User: One residue stands out on this target, the DUF2846 domain-containing protein from Aquabacterium: an arginine, positively charged, in the middle of a short strand. I have a 71-residue minibinder to start from. Everything we discuss, structures and outcomes alike, is computed; nothing has been measured in an assay.
Target sequence: MTCISWHFRRHPPLAILALCALLGACSTPPASKRSAESEQCYRQGVMRTCTTAPPSTAGQIAAVHRLSPPPMDRARLLIVRNDWTDASGHATLRLDGKLLQETIPCSVLGVDVRPGQHRLQIDPAGSSTPASIQIGAGELQVWRAQRTREGERRRGFLLTPLDAGDARSLVQECRVLGLIDRSVP
Starting binder: MSKFSQEFEIEDPNGMPLLGILDYEEKLVYVINEDGVEAMTIDEFLDRFLHNVEDDEDLMEVLYDFKEEVQ

Predicted starting complex, target first:
């Protein structure tokens, strides 16, 4: 990050275009903070949200949006964070104590797991997290992550299960962050 | 760890396009227009641009969430 005091700074188009643009220190830091070619970015109204999470394949996106069940040797969790307005910085999902992903507003993360008992956590945590999950082979469950407030104070995320009727529209309205396989140690 | 960023587009007081960028890492708002780029705190941004954003409830929610996060 470099700030250079030049006479051309009084003529921003010339100084910015010619020599200072690459530096990005004082007048162009957004370039270093804007999306890279590998970022996933989504627009809603006047807002655009980006993540550096690896892009999902078309097949993964389709499987998540269609609520496709997993193979019979595993189970599938979809975690949907559907509100655009809960953009309070980092929200981190963990499964069985291991990091899954940073989330973004209006996104869905899929994760295939071993059938059985699991613990799902999102930080910052609310009263319902970590959530205890029982899920069977070939079963798909959808869980909603929703930031709560009491008055003006932001609280942690709640994790609540959704039935299929409520889940489909929320999942289909949101971007797929990925479909991760945690069914094998 | 993946990085998270948010951008928004509004009009400035003169009706010209303005791109805002919320930088959660540096705790700054970048304002980009035809004249260049300016970095400011969220409090400075709200002091200058509240009337340009106050009617957009979703954006206001994001801006106040950002303010709480960076303080």
């Amino acid at each position: 990050m470099t700030c250079i005091s030049w006479h051309f700074r009084r003529h921003p188009p010339l100084a910015i275009l010619a020599l200072c643009a690459l530096l990005g220190a004082c007048s162009t830091p957004p370039a270093s903070k804007r999306s890279a070619e590998s970022e996933q970015c989504y627009r809603q109204g006047v807002m655009r949200t980006c993540t550096t999470a690896p892009p999902s394949t078309a097949g993964q996106i389709a499987a998540v949006h269609r609520l496709s069940p997993p193979p019979m040797d595993r189970a599938r969790l979809l975690i949907v964070r559907n509100d655009w307005t809960d953009a309070s910085g980092h929200a981190t999902l963990r499964l069985d104590g291991k990091l899954l992903q940073e989330t973004i507003p209006c996104s869905v993360l899929g994760v295939d797991v071993r059938p059985g008992q699991h613990r799902l956590q999102i930080d910052p945590a609310g009263s319902s997290t970590p959530a205890s999950i029982q899920i069977g082979a070939g079963e798909l469950q959808v869980w909603r992550a929703q930031r709560t407030r009491e008055g003006e104070r932001r609280r942690g995320f709640l994790l609540t299960p959704l039935d299929a009727g409520d889940a489909r529209s929320l999942v289909q309205e949101c971007r797929v962050l990925g479909l991760i396989d945690r069914s094998v140690p | 760890m993946s990085k998270f960023s948010q951008e928004f587009e509004i009009e400035d007081p003169n009706g010209m396009p303005l791109l805002g960028i919320l930088d959660y890492e540096e705790k700054l708002v970048y304002v980009i227009n035809e004249d260049g780029v300016e970095a400011m705190t969220i409090d400075e941004f709200l002091d200058r641009f509240l009337h340009n954003v106050e009617d957009d409830e979703d954006l206001m929610e994001v801006l106040y969430d950002f303010k709480e996060e960076v303080q």
The arginine is the target's Arg48, on the strand from Met47 to Thr51. The first change is in the binder's strand 1, Gln6 to His. What does Gln6 touch, and how does the candidate do?

Expert: The starting binder is the first parent, and its predicted pose is too uncertain to say what Gln6 touches. The change is predicted to diminish binding, so the parent stays. His6 has no reliable pose either, so the contacts can't explain the result.

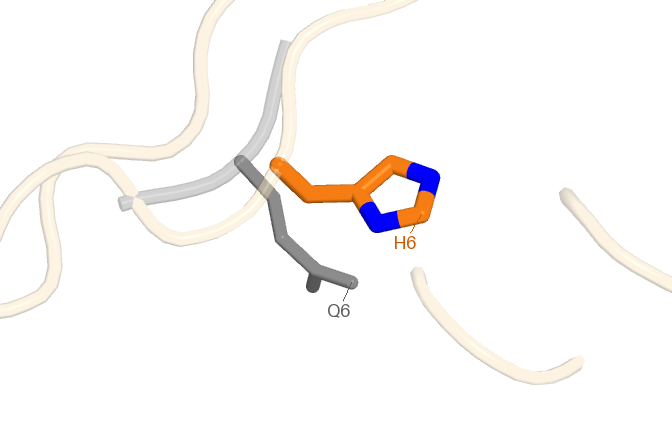
Close-up of Gln6 to His, old side chain gray and new one orange, with the old binder laid onto the new pose and no target residue (blue) close enough to be drawn. In every panel, a dashed line is a polar contact in that particular model; the discussion ignores those that don't recur across predictions.

User: Next is Asp58 to Pro, in the binder's helix 2. What happens there?

Expert: Asp58 has no trustworthy contacts to report, for the same reason. Predicted binding is improved, and the Pro58 candidate becomes the parent. Pro58 itself makes no lasting contact with the target, so its contacts don't account for the gain.

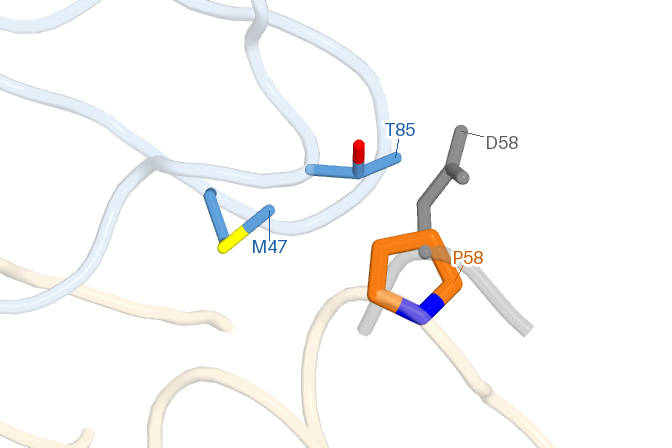
Close-up of Asp58 to Pro, with the target's Met47 and Thr85.

User: From that parent, take Glu25 to Val, in a binder loop. What is at stake?

Expert: Glu25 forms a salt bridge with the target's Lys33 in the parent's model. The candidate ranks lower, and the parent is kept. Val25 comes without a dependable pose. It has no charge to offer Lys33, which may be part of the reason.

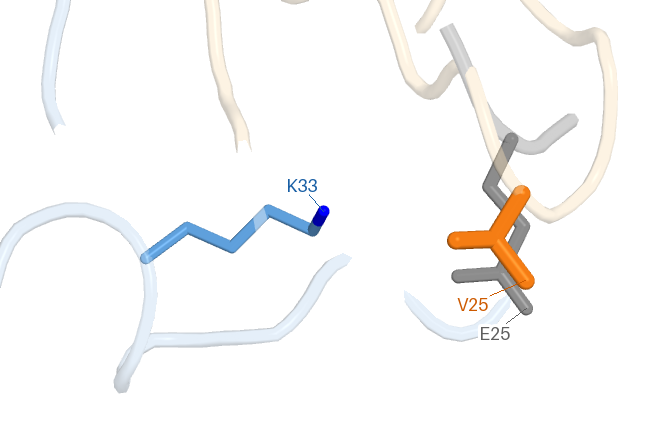
Close-up of Glu25 to Val, with the target's Lys33.

User: And Tyr64 to Arg, in helix 2 of the binder?

Expert: Tyr64 has no consistent contact with the target. Even so, the change is predicted to be deleterious, and the parent stands. The model doesn't place Arg64 with confidence, and nothing in the contacts says why it does worse.

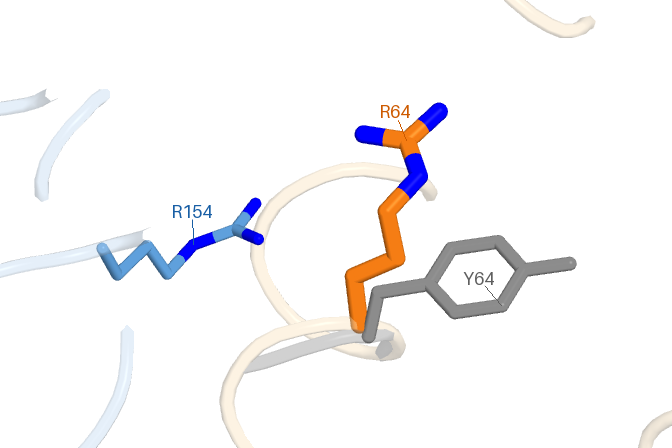
Close-up of Tyr64 to Arg, laid onto the earlier design's pose, with the target's Arg154.

User: Back to strand 1 of the binder: Phe4 to Tyr. What does the phenylalanine do?

Expert: Phe4 lies against the target's Thr51, Gly89, His90, Glu102 and Ile104. With tyrosine there, predicted binding is reduced, so Phe4 stays in the parent. The new pose is unreliable. Tyrosine is slightly larger and more polar than phenylalanine, and one or both may suit this spot poorly.

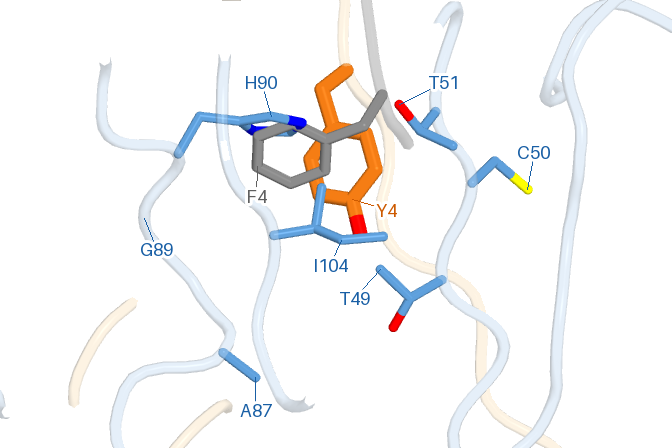
Close-up of Phe4 to Tyr, with the target's Thr49, Cys50, Thr51, Ala87, Gly89, His90 and Ile104.

User: What about the same position with a smaller side chain, Phe4 to Val?

Expert: The starting contacts are the ones just listed for Phe4. This candidate ranks far higher and becomes the new parent. Val4 keeps its packing against the target's Thr51, Glu102 and Ile104, while the whole pose shifts. The binder's Glu69 now hydrogen-bonds to the target's His90 and rests against it, though the binder's Leu59 loses its packing on the target's Val46. A likely reason is size: the smaller side chain may let the binder settle better.

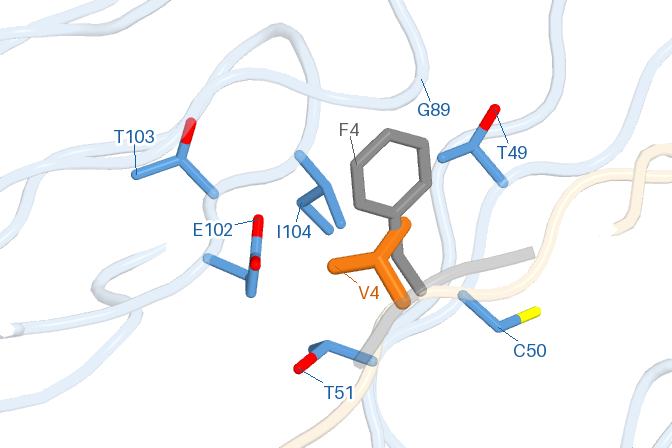
Close-up of Phe4 to Val, with the target's Thr49, Cys50, Thr51, Gly89, Glu102, Thr103 and Ile104.

User: Now two changes together in helix 2 of the binder, Pro58 to Glu and Tyr64 to Arg. How does the pair fare?

Expert: In the current parent, Pro58 only grazes the target's Gln44, Met47 and Ala87, and Tyr64 has no stable contact. The pair is predicted to diminish binding, and the parent is unchanged. Glu58 gains a hydrogen bond to Gln44, and Leu59 packs on Val46 again, but Arg64 finds no lasting partner. The new contacts evidently don't make up for whatever is lost. Tyr64 to Arg also ranked lower alone, in an earlier parent, but the share of each change here can't be separated.

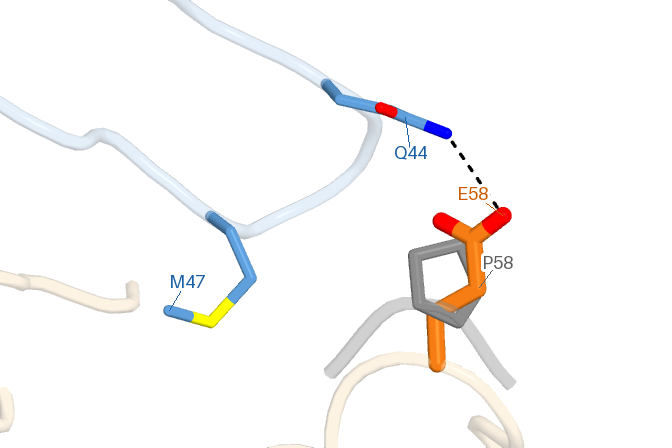
Close-up of Pro58 to Glu, with the target's Gln44 and Met47.

User: Next, Val37 to Lys, in the binder's strand 4?

Expert: Val37 packs on the target's Pro29. The change is predicted to be neutral, or close to it, and the parent is kept. Lys37 has no steady contact, and the hydrogen bond from the binder's Glu7 to the target's Ser35 disappears too. Those contacts probably contribute little to predicted binding.

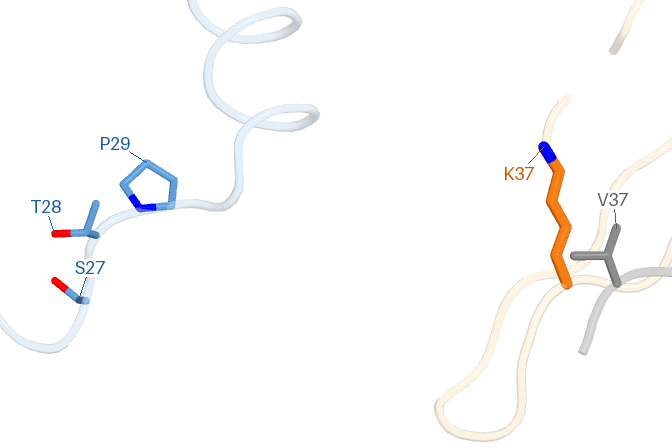
Close-up of Val37 to Lys, with the target's Ser27, Thr28 and Pro29.

User: Position 4 again, then: Val4 to Met?

Expert: Val4 is the residue packed against the target's Thr51, Glu102 and Ile104. Methionine there is predicted to be strongly deleterious, and Val4 remains. No reliable pose comes with Met4. Methionine is longer and more flexible than valine, which may be why it does badly here.

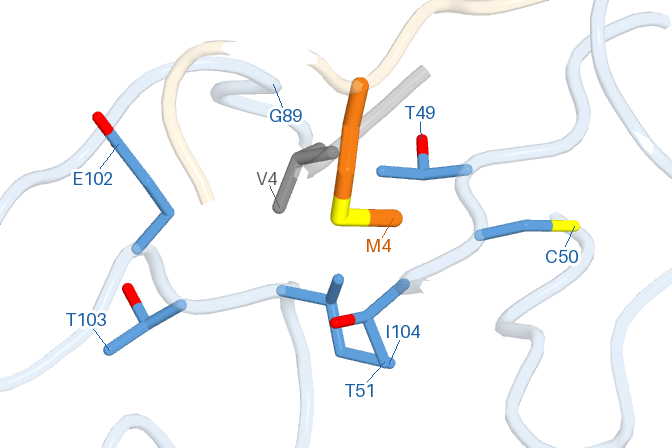
Close-up of Val4 to Met, laid onto the earlier design's pose, with the target's Thr49, Cys50, Thr51, Gly89, Glu102, Thr103 and Ile104.

User: Glu7 to Ile brings us to the arginine we started with. What does Glu7 do?

Expert: Glu7, in the binder's strand 1, forms a salt bridge with the target's Arg48, pairs with it backbone to backbone, and hydrogen-bonds to the target's Ser35. Predicted binding is greatly reduced by the change, so the parent keeps Glu7. Ile7 has no dependable pose. Isoleucine has no charge to pair with Arg48, and that loss is the likely reason.

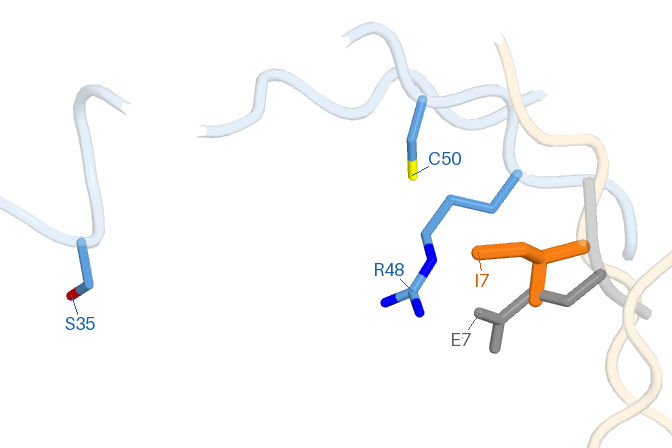
Close-up of Glu7 to Ile, with the target's Ser35, Arg48 and Cys50.

User: Glu25 comes up again, this time to Asn. Does the salt bridge to Lys33 matter here?

Expert: It can't be the explanation this time, because in the current parent Glu25 no longer holds a steady contact with the target. The candidate still ranks lower, and the parent stays. Asn25 makes no steady contact either, and the pose shifts. Valine and asparagine both lack glutamate's negative charge, so charge may matter in some less direct way, but the contacts don't show how.

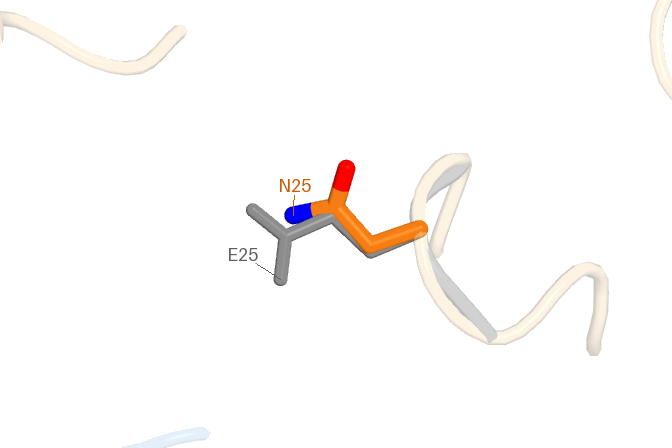
Close-up of Glu25 to Asn, with the old binder laid onto the new pose and no target residue close enough to be drawn.

User: Lys3 to Leu, in the loop before strand 1 of the binder?

Expert: Lys3 holds the target's Thr52 through hydrogen bonds made by its own backbone, one of them backbone to backbone. The change is predicted to diminish binding sharply, and Lys3 stays. Leu3 has no trustworthy pose. The listed contacts don't involve the lysine side chain, so they don't directly explain the drop; losing its positive charge may play a part.

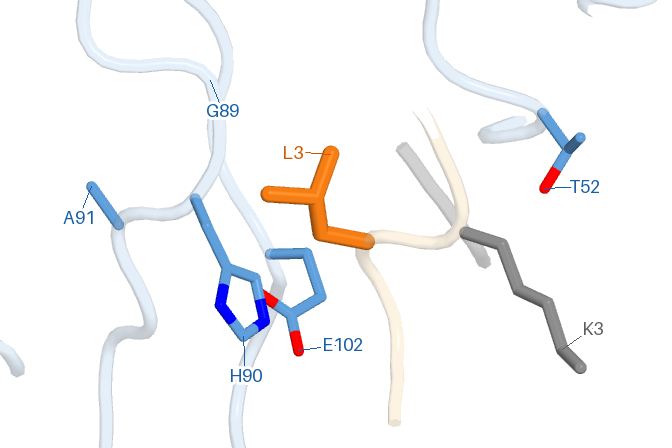
Close-up of Lys3 to Leu, laid onto the earlier design's pose, with the target's Thr52, Gly89, His90, Ala91 and Glu102.

User: Glu69 to Met, in helix 2 of the binder. What does that do to His90?

Expert: Glu69 hydrogen-bonds to the target's His90 and packs on it. Predicted binding is reduced with methionine, and the parent is kept. Met69 has no lasting contact, the pose shifts, and the binder's Val37 now packs on the target's Ser27. Methionine can't replace glutamate's charged, hydrogen-bonding group, which probably explains at least some of the loss.

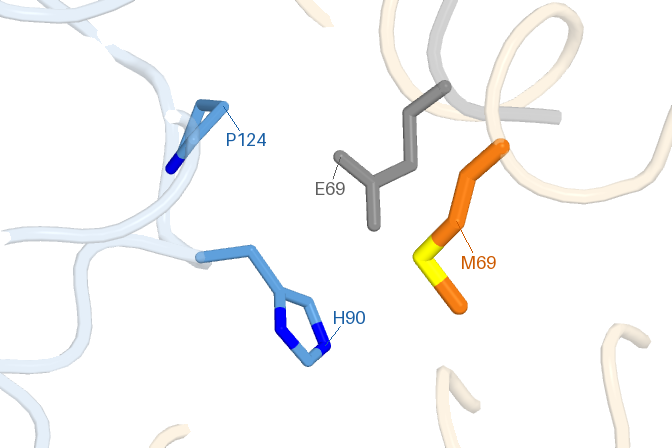
Close-up of Glu69 to Met, with the target's His90 and Pro124.

User: Another pair, both in binder loops: Ser2 to Leu and Tyr24 to Gln?

Expert: Ser2 packs on the target's Ala53 and hydrogen-bonds to its Gln101, while Tyr24 packs on the target's His90. This candidate ranks far lower, so neither change is adopted. Neither new residue has a reliable pose. Leucine can't hydrogen-bond through its side chain, and glutamine lacks an aromatic ring. Either loss could matter, and the pair can't tell us which.

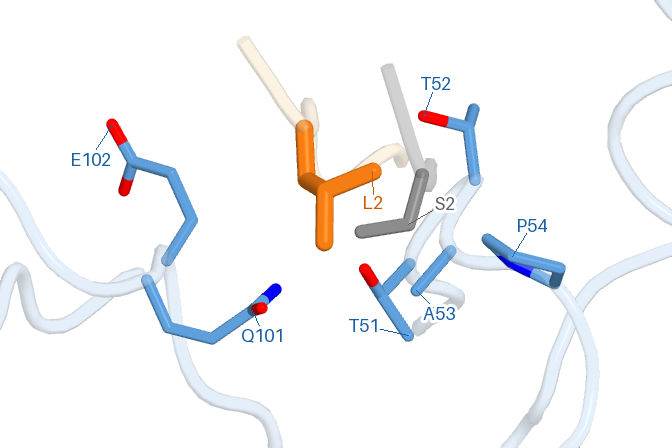
Close-up of Ser2 to Leu, with the target's Thr51, Thr52, Ala53, Pro54, Gln101 and Glu102.

User: And Leu22 to Pro in strand 2 with Asp35 to Glu in a loop, both in the binder?

Expert: Neither Leu22 nor Asp35 has a steady contact with the target. Together the changes are predicted to boost binding, and this candidate becomes the parent. Pro22 still touches nothing consistently, and Glu35 makes only slight contact with the target's Leu23. The pose shifts, with the binder's Gln6 now packing on Met47 and its Leu59 on Val46. That added packing may help, but the gain can't be assigned to either change.

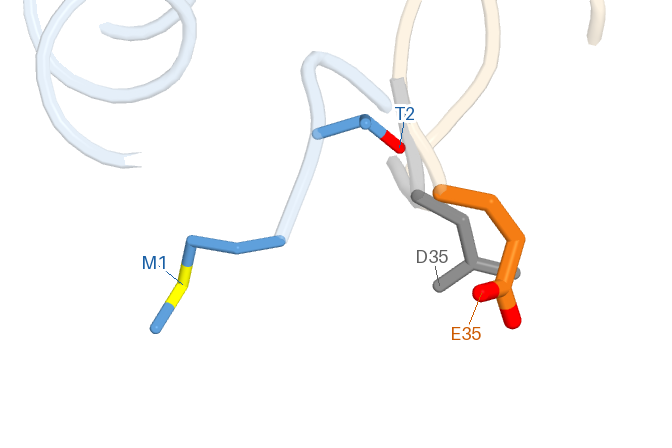
Close-up of Asp35 to Glu, with the old binder laid onto the new pose and the target's Met1 and Thr2.

User: So which design is the overall best, and what does this target want from a binder?

Expert: The best is this last parent, which carries Val4, Pro22, Glu35 and Pro58 and is predicted to bind far better than the starting binder.
Final binder: MSKVSQEFEIEDPNGMPLLGIPDYEEKLVYVINEEGVEAMTIDEFLDRFLHNVEDDEPLMEVLYDFKEEVQ

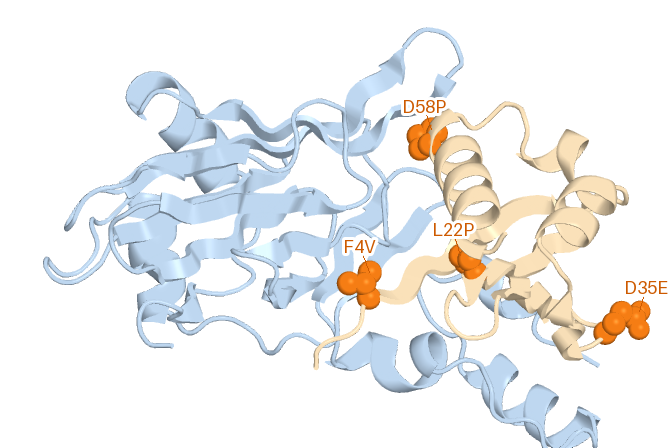
The whole final complex, target pale blue and binder pale orange, with the side chains that differ from the start as orange spheres.

The predictions favor a binder strand laid along the target's Val46 to Thr52. In the final model, the binder's Ser5, Glu7 and Glu9 pair backbone to backbone with Cys50, Arg48 and Val46, and Lys3 does the same with Thr52.

At position 4 they favor compact, greasy valine beside Gly89, Glu102 and Ile104; phenylalanine, tyrosine and methionine all rank lower. At position 7 they favor an acid facing Arg48, and at position 69 one that can hydrogen-bond to His90. Keeping Lys3 and Glu25 is also favored, though the contacts don't settle why. Tyr64 is better left alone than made arginine.

Pro58 beats the original aspartate, while glutamate there has been tried only alongside Arg64. Ser2 and Tyr24 look worth keeping as a pair, and Pro22 and Glu35 help as a pair. Position 37 seems tolerant. The binder's Phe8, Leu59 and Val62 pack around Met47, which suggests a need for greasy side chains there, but no change has tested them.

What to avoid, on these predictions, is bulkier or longer side chains at position 4 and uncharged ones where the binder's acids meet Arg48 and His90.